Client: The target is a peptidase M10 metallopeptidase domain-containing protein from a Thermoleophilia bacterium.

Target sequence: MQVRRHHRATALVVARSTGTQRVSASQLTTARVAVSKLPAADRALLARHGLRVELVPATALEDGMLGATSIVRDADGRWAPTTIRVASRIHGRGVESLAEVVQHEVGHAISVLRSQDRSEDAAGAYARTH

Starting minibinder: GYSRAYAIDYEEFAKNPENLRRLYRIAKRRALREYPKAVKEIDRIYRTGSPLEIVRRIFRLFNSMGMNLFPEFRIKQ

Predicted structure:
Amino acid sequence: MQVRRHHRATALVVARSTGTQRVSASQLTTARVAVSKLPAADRALLARHGLRVELVPATALEDGMLGATSIVRDADGRWAPTTIRVASRIHGRGVESLAEVVQHEVGHAISVLRSQDRSEDAAGAYARTH
Amino acid sequence: GYSRAYAIDYEEFAKNPENLRRLYRIAKRRALREYPKAVKEIDRIYRTGSPLEIVRRIFRLFNSMGMNLFPEFRIKQ
Repeated sequence: MQVRRHHRATALVVARSTGTQRVSASQLTTARVAVSKLPAADRALLARHGLRVELVPATALEDGMLGATSIVRDADGRWAPTTIRVASRIHGRGVESLAEVVQHEVGHAISVLRSQDRSEDAAGAYARTH
Repeated sequence: GYSRAYAIDYEEFAKNPENLRRLYRIAKRRALREYPKAVKEIDRIYRTGSPLEIVRRIFRLFNSMGMNLFPEFRIKQ
């Protein structure tokens, strides 16, 4: 495997506390494994745009949401992802569910960057193929 | 499903003064509750910024603090 240090999965995932809730080392490792399975070109694309997968406590997301990708259109007329957030604990789903949500939210960011495609279908297709 | 992409067009958002007032009010309420030290910066941004700068800088500030304001504005795609 060819490794560029600033594109490693470790550098692409960050834990974000909100209030008193913390992200565990195990949850962080699970997300990093999910990111390590992405194509190297996609990891490089995230890094080039300063994007990290942010693990947040579930209370930092809307009720019922496991992931949230924020995208913005500014003066240049193009959509760009600004944040990728995933609940650190996926209630009732376990470790594999966290990985699936990570890849889905990354799919939103990649689909916007490559194709300007904001749809759920594009993100879902991305997650199924990686 | 359990996942959501939130989209805001900053220029379109900033064209409506009510959006700017709502953004300021909501941002201050959230900061007072969750991160009080940001309140002075929010006030300064709103007082001194152009409409587009206000939108850009407040959302950027909240993103840097790990908070998401997008759901508050029903700008979901």

Consultant: All structures and outcomes here are expectations from a prediction model, and real binding may differ.

Client: What does A5Q do to the binder?

Consultant: It outperforms the starting design in silico. On the binder's first strand, A5 only packs against target H108. Glutamine keeps that contact and adds hydrogen bonds to H108 and the backbone of target R118. Its longer, polar side chain probably earns the gain, although binder S3 loses a hydrogen bond to target H104. A5Q enters the parent sequence.

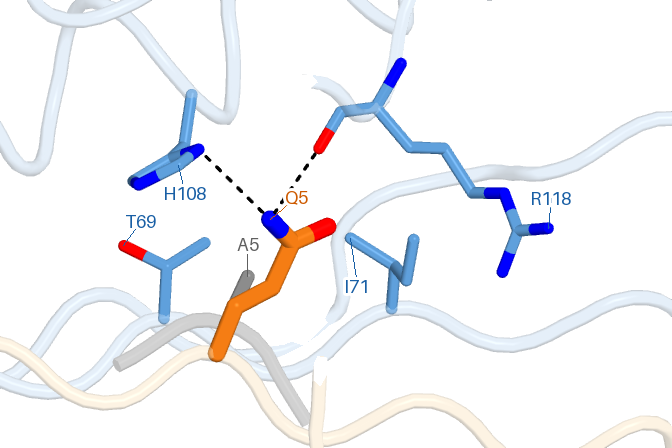
A5Q beside target T69, I71, H108 and R118, with the old side chain gray, the new one orange and target residues blue. In every panel, a dashed line is a polar contact in that particular model; the text counts only contacts that most of the models share.

Client: What about A7E with E11G?

Consultant: This variant outperforms the parent sequence in silico. Further along the strand, E7 keeps alanine's packing against target I71 and W79 and adds a salt bridge to target R118. In the first helix, G11 gives up glutamate's contact with target A75. The new charge pair is a plausible cause, but the changes come together, and both carry forward.

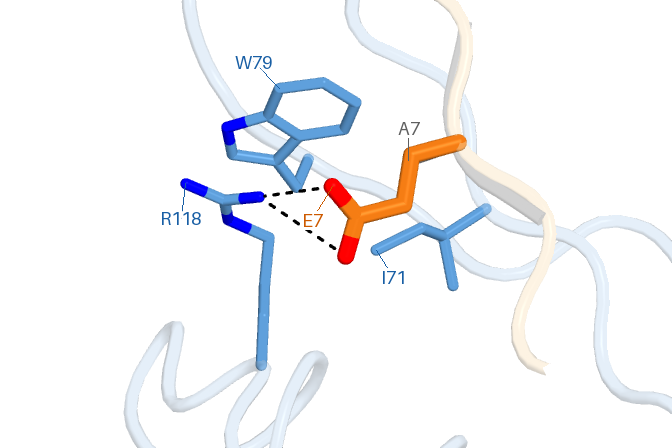
A7E with target I71, W79 and R118.

Client: And I8V with Y10L?

Consultant: In silico, it underperforms by a wide margin. The shorter V8 keeps the strand's backbone hydrogen bonds to target I71 and R73 but stops packing against target V72. L10, in the first helix, contacts target V72, R73 and D74 just as tyrosine does. The contacts hardly explain so large a drop, and the parent sequence stays.

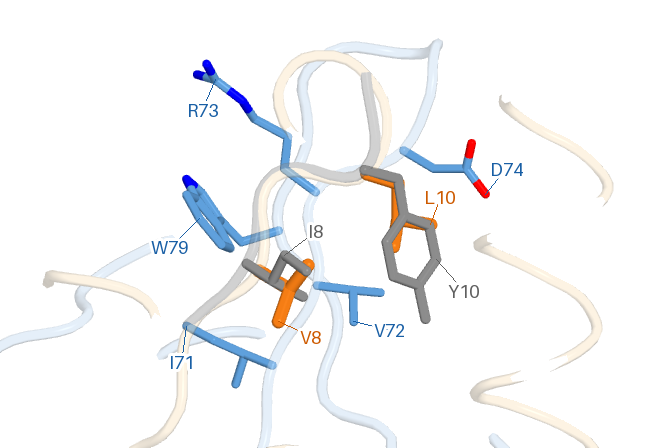
I8V and Y10L near target I71, V72, R73 and D74.

Client: How does N63I fare?

Consultant: It ties with the parent sequence in silico. In the fourth helix, isoleucine extends asparagine's packing from target T83 to T82 as well. Other contacts shift both ways: binder R60 gains a salt bridge to target D74, while binder M67 loses its backbone hydrogen bond to target R85. These may cancel out, and N63 is kept.

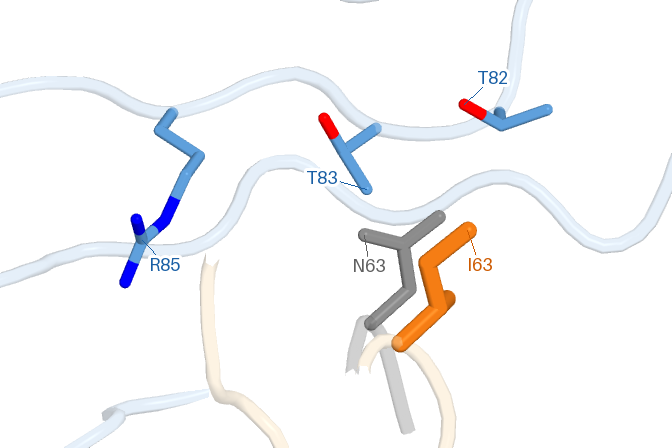
N63I with target T82, T83 and R85.

Client: What happens with L52Y and N68D?

Consultant: The pair underperforms in silico and is set aside. Binder L52, in the fourth helix, only grazes target D74 and A75, whereas tyrosine hydrogen-bonds to D74 and the A75 backbone. Binder D68, in a loop, packs against target R85 without a salt bridge. Meanwhile, binder R56 loses its salt bridge to D74 and binder M67 its bond to R85, which may outweigh the additions.

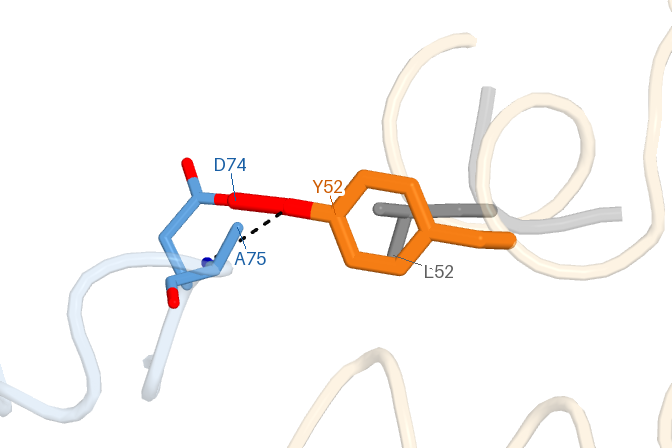
L52Y beside target D74 and A75.

Client: What about D9Q with Y10W?

Consultant: This variant underperforms severely in silico, with no reliable placement on the target, so it is dropped. In the parent sequence, D9 forms a salt bridge with target R73, and Y10 rests against target V72 and D74. Removing the charge or enlarging the ring could each disturb this end of the strand.

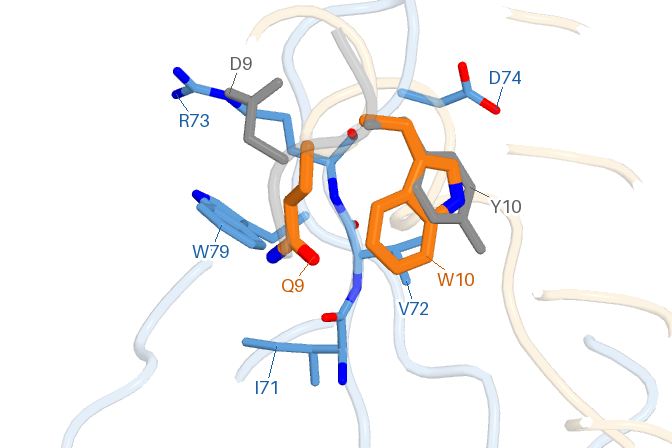
Y10W and D9Q laid onto the parent sequence's pose, near target V72, R73 and D74.

Client: Suppose L52Y comes with F70V?

Consultant: That underperforms the parent sequence in silico, and neither is kept. Y52 again bonds to target D74 and A75. In the binder's fifth helix, V70 packs against target S70 as phenylalanine does. Binder N68 gains hydrogen bonds, but binder N63, M67 and P71 lose contacts. Both variants with Y52 fall short, which casts suspicion on tyrosine without isolating it.

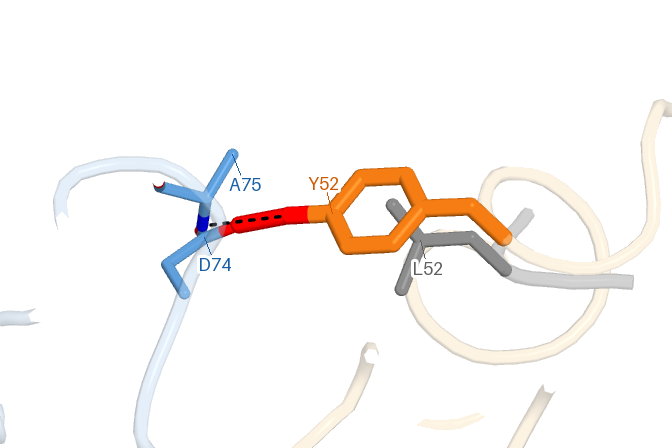
L52Y with target D74 and A75.

Client: And F70V with R74A?

Consultant: The variant is level with the parent sequence in silico. V70 retains its contact with target S70. Binder R74, in a loop, barely reaches target E62, and alanine makes no lasting contact. Neither large side chain seems essential, but the parent sequence stands.

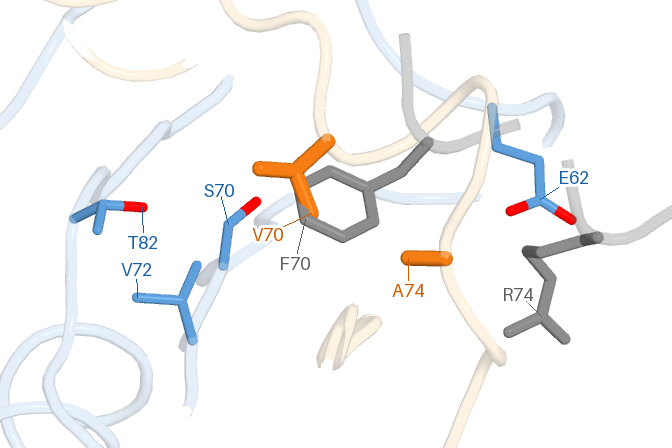
F70V and R74A with target E62, S70, V72 and T82.

Client: What do Q5A and G66A do?

Consultant: Together they underperform drastically in silico, leaving no dependable pose, and are discarded. Alanine cannot make Q5's hydrogen bonds to target H108 and R118. Yet the starting design docks with A5, so G66A may contribute. That loop glycine lies near target R16, E54 and R85, and could allow a backbone shape that alanine disfavors.

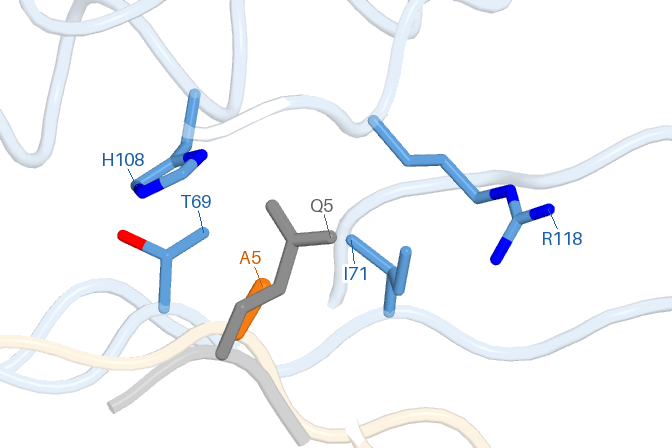
Q5A with target T69, I71, H108 and R118.

Client: How about E7M with I8V?

Consultant: The combination underperforms in silico and is not retained. Methionine still packs against target I71, W79 and R118 but cannot form the salt bridge, while V8 loses contact with target V72. This suggests that charge matters at binder position 7, though two changes are involved.

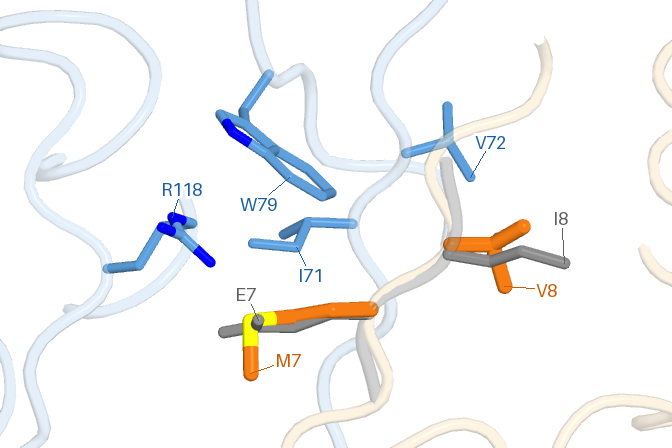
E7M and I8V near target I71, V72, W79 and R118.

Client: What does L52A do alone?

Consultant: It underperforms the parent sequence in silico, so leucine stays. Only a faint contact with target D74 and A75 disappears, which explains little. Leucine may instead help hold the binder's fourth helix in place.

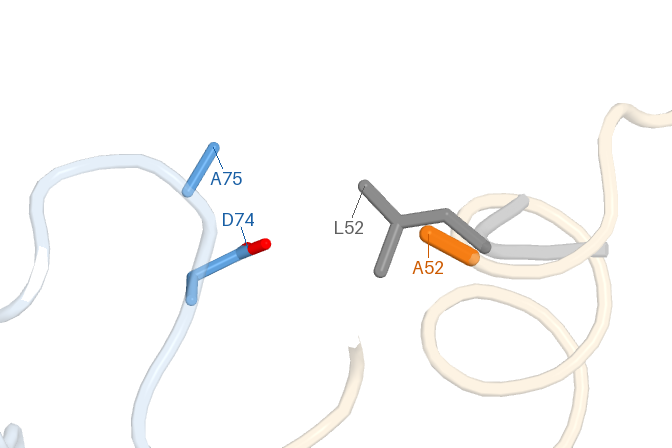
L52A beside target D74 and A75.

Client: And R4F?

Consultant: In silico, R4F underperforms. Phenylalanine preserves the strand's backbone bonds to target G67 and T69 and packs against target E62 and M65, but arginine's salt bridge to E62 is gone. A neutral ring seems a poor partner for that acidic side chain, and R4 remains.

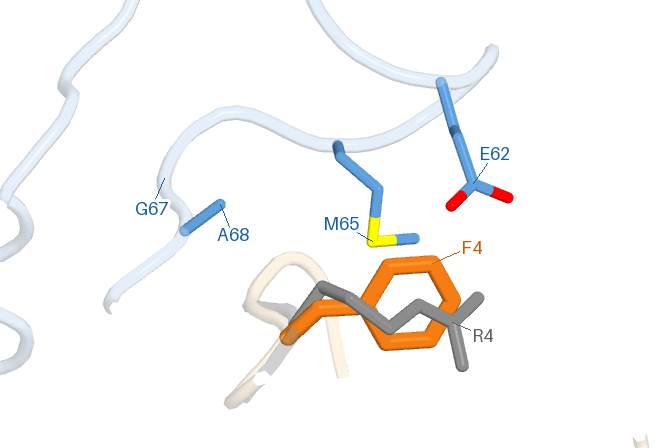
R4F with target E62, M65, G67 and A68.

Client: What comes of N63S with G66D?

Consultant: This variant underperforms in silico and is left behind. Binder D66 forms salt bridges with target R16 and R52, but the smaller S63 loses asparagine's packing on target T83. Binder I8, M67 and P71 also lose contacts. The new charge pairs may come at the cost of fit elsewhere.

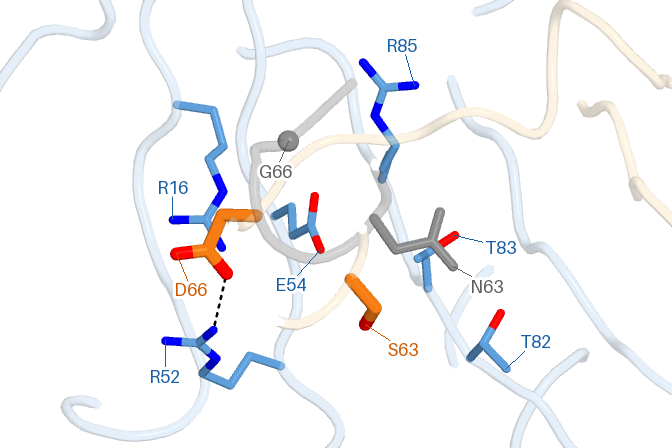
G66D and N63S with target R16, R52, T82, T83 and R85.

Client: What about Y10H?

Consultant: It underperforms heavily in silico, with no trustworthy pose, so tyrosine stays. Histidine is smaller and more polar, and may not reproduce tyrosine's packing on target V72 and D74. Variants with leucine and tryptophan also fall far behind, suggesting a need for tyrosine's particular shape, although only histidine appears alone.

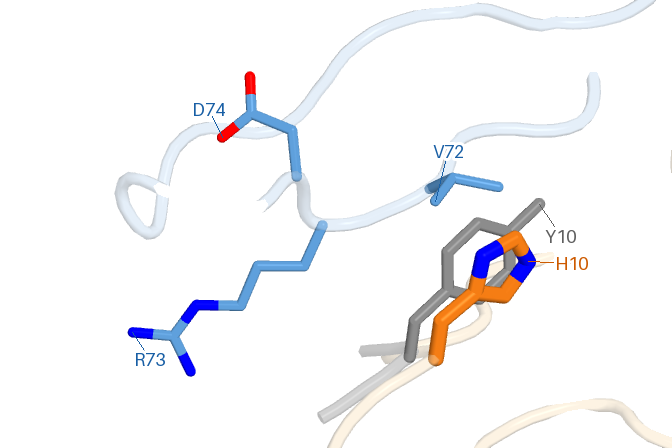
Y10H near target V72, R73 and D74.

Client: How does N68D do with F70V?

Consultant: The pair outperforms the parent sequence in silico. Binder N68 only brushes target R85, whereas D68 forms a salt bridge with it and hydrogen bonds to target S70 and T83. V70 still packs on S70, and binder R60 gains a salt bridge to target D74, though binder Y6, N63 and M67 each lose a contact. Neither change brings a gain with its earlier partners, so perhaps the smaller valine lets aspartate settle in. Both join the parent sequence.

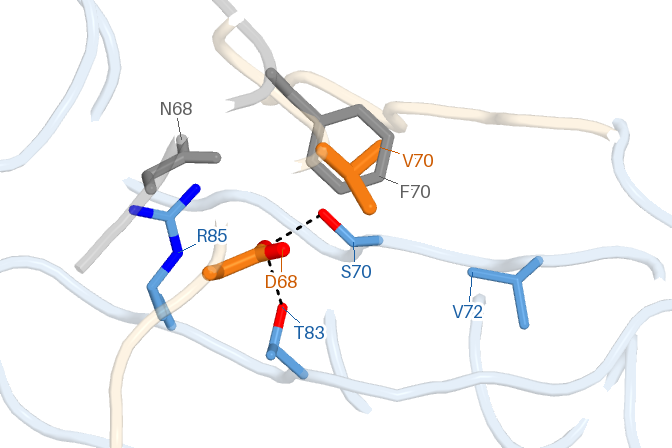
N68D and F70V with target S70, V72, T83 and R85.

Client: And I8V by itself?

Consultant: It matches the parent sequence in silico, and I8 is kept. Valine loses the packing on target V72 but holds the backbone bonds to target I71 and R73. Although the parent sequence now differs, this points to Y10L and E7M as the likelier causes of the earlier drops.

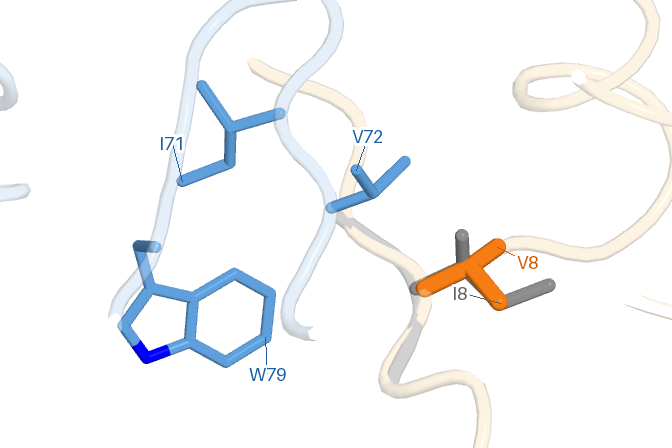
I8V with target I71, V72 and W79.

Client: Which design is best overall?

Consultant: The one carrying A5Q, A7E, E11G, N68D and F70V. It far outperforms the starting design in silico, with a confidently predicted interface.

Its sequence: GYSRQYEIDYGEFAKNPENLRRLYRIAKRRALREYPKAVKEIDRIYRTGSPLEIVRRIFRLFNSMGMDLVPEFRIKQ

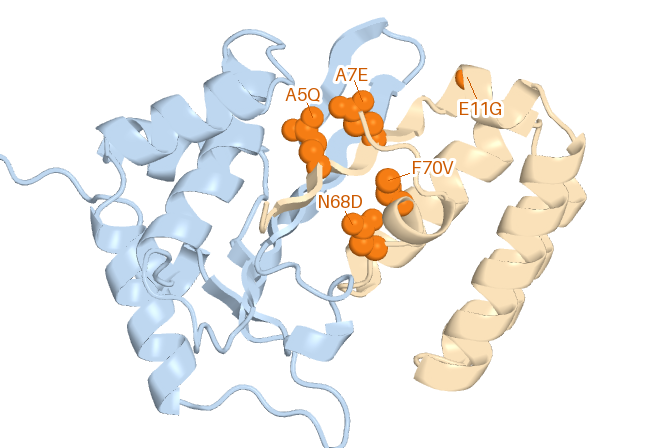
The final complex, with the target pale blue, the binder pale orange and side chains that differ from the start as orange spheres.

Client: What does this target want from a binder?

Consultant: The predictions favor a strand that pairs, backbone to backbone, with target G67, T69, I71 and R73. Along it, they favor binder R4 against target E62, a polar Q5 reaching target H108 and the R118 backbone, and acidic residues at 7 and 9 facing target R118 and R73. Position 8 accepts isoleucine or valine, while position 10 prefers tyrosine against target V72 and D74.

Beyond the strand, they favor leucine at binder position 52, arginines at 56 and 60 facing target D74, and D68 with V70 near target S70, T83 and R85. They discourage replacing Y10 or removing the strand's charge pairs and, less certainly, replacing G66. Extra contacts are not enough: the variants with Y52 or D66 add bonds, lose others and still underperform in silico.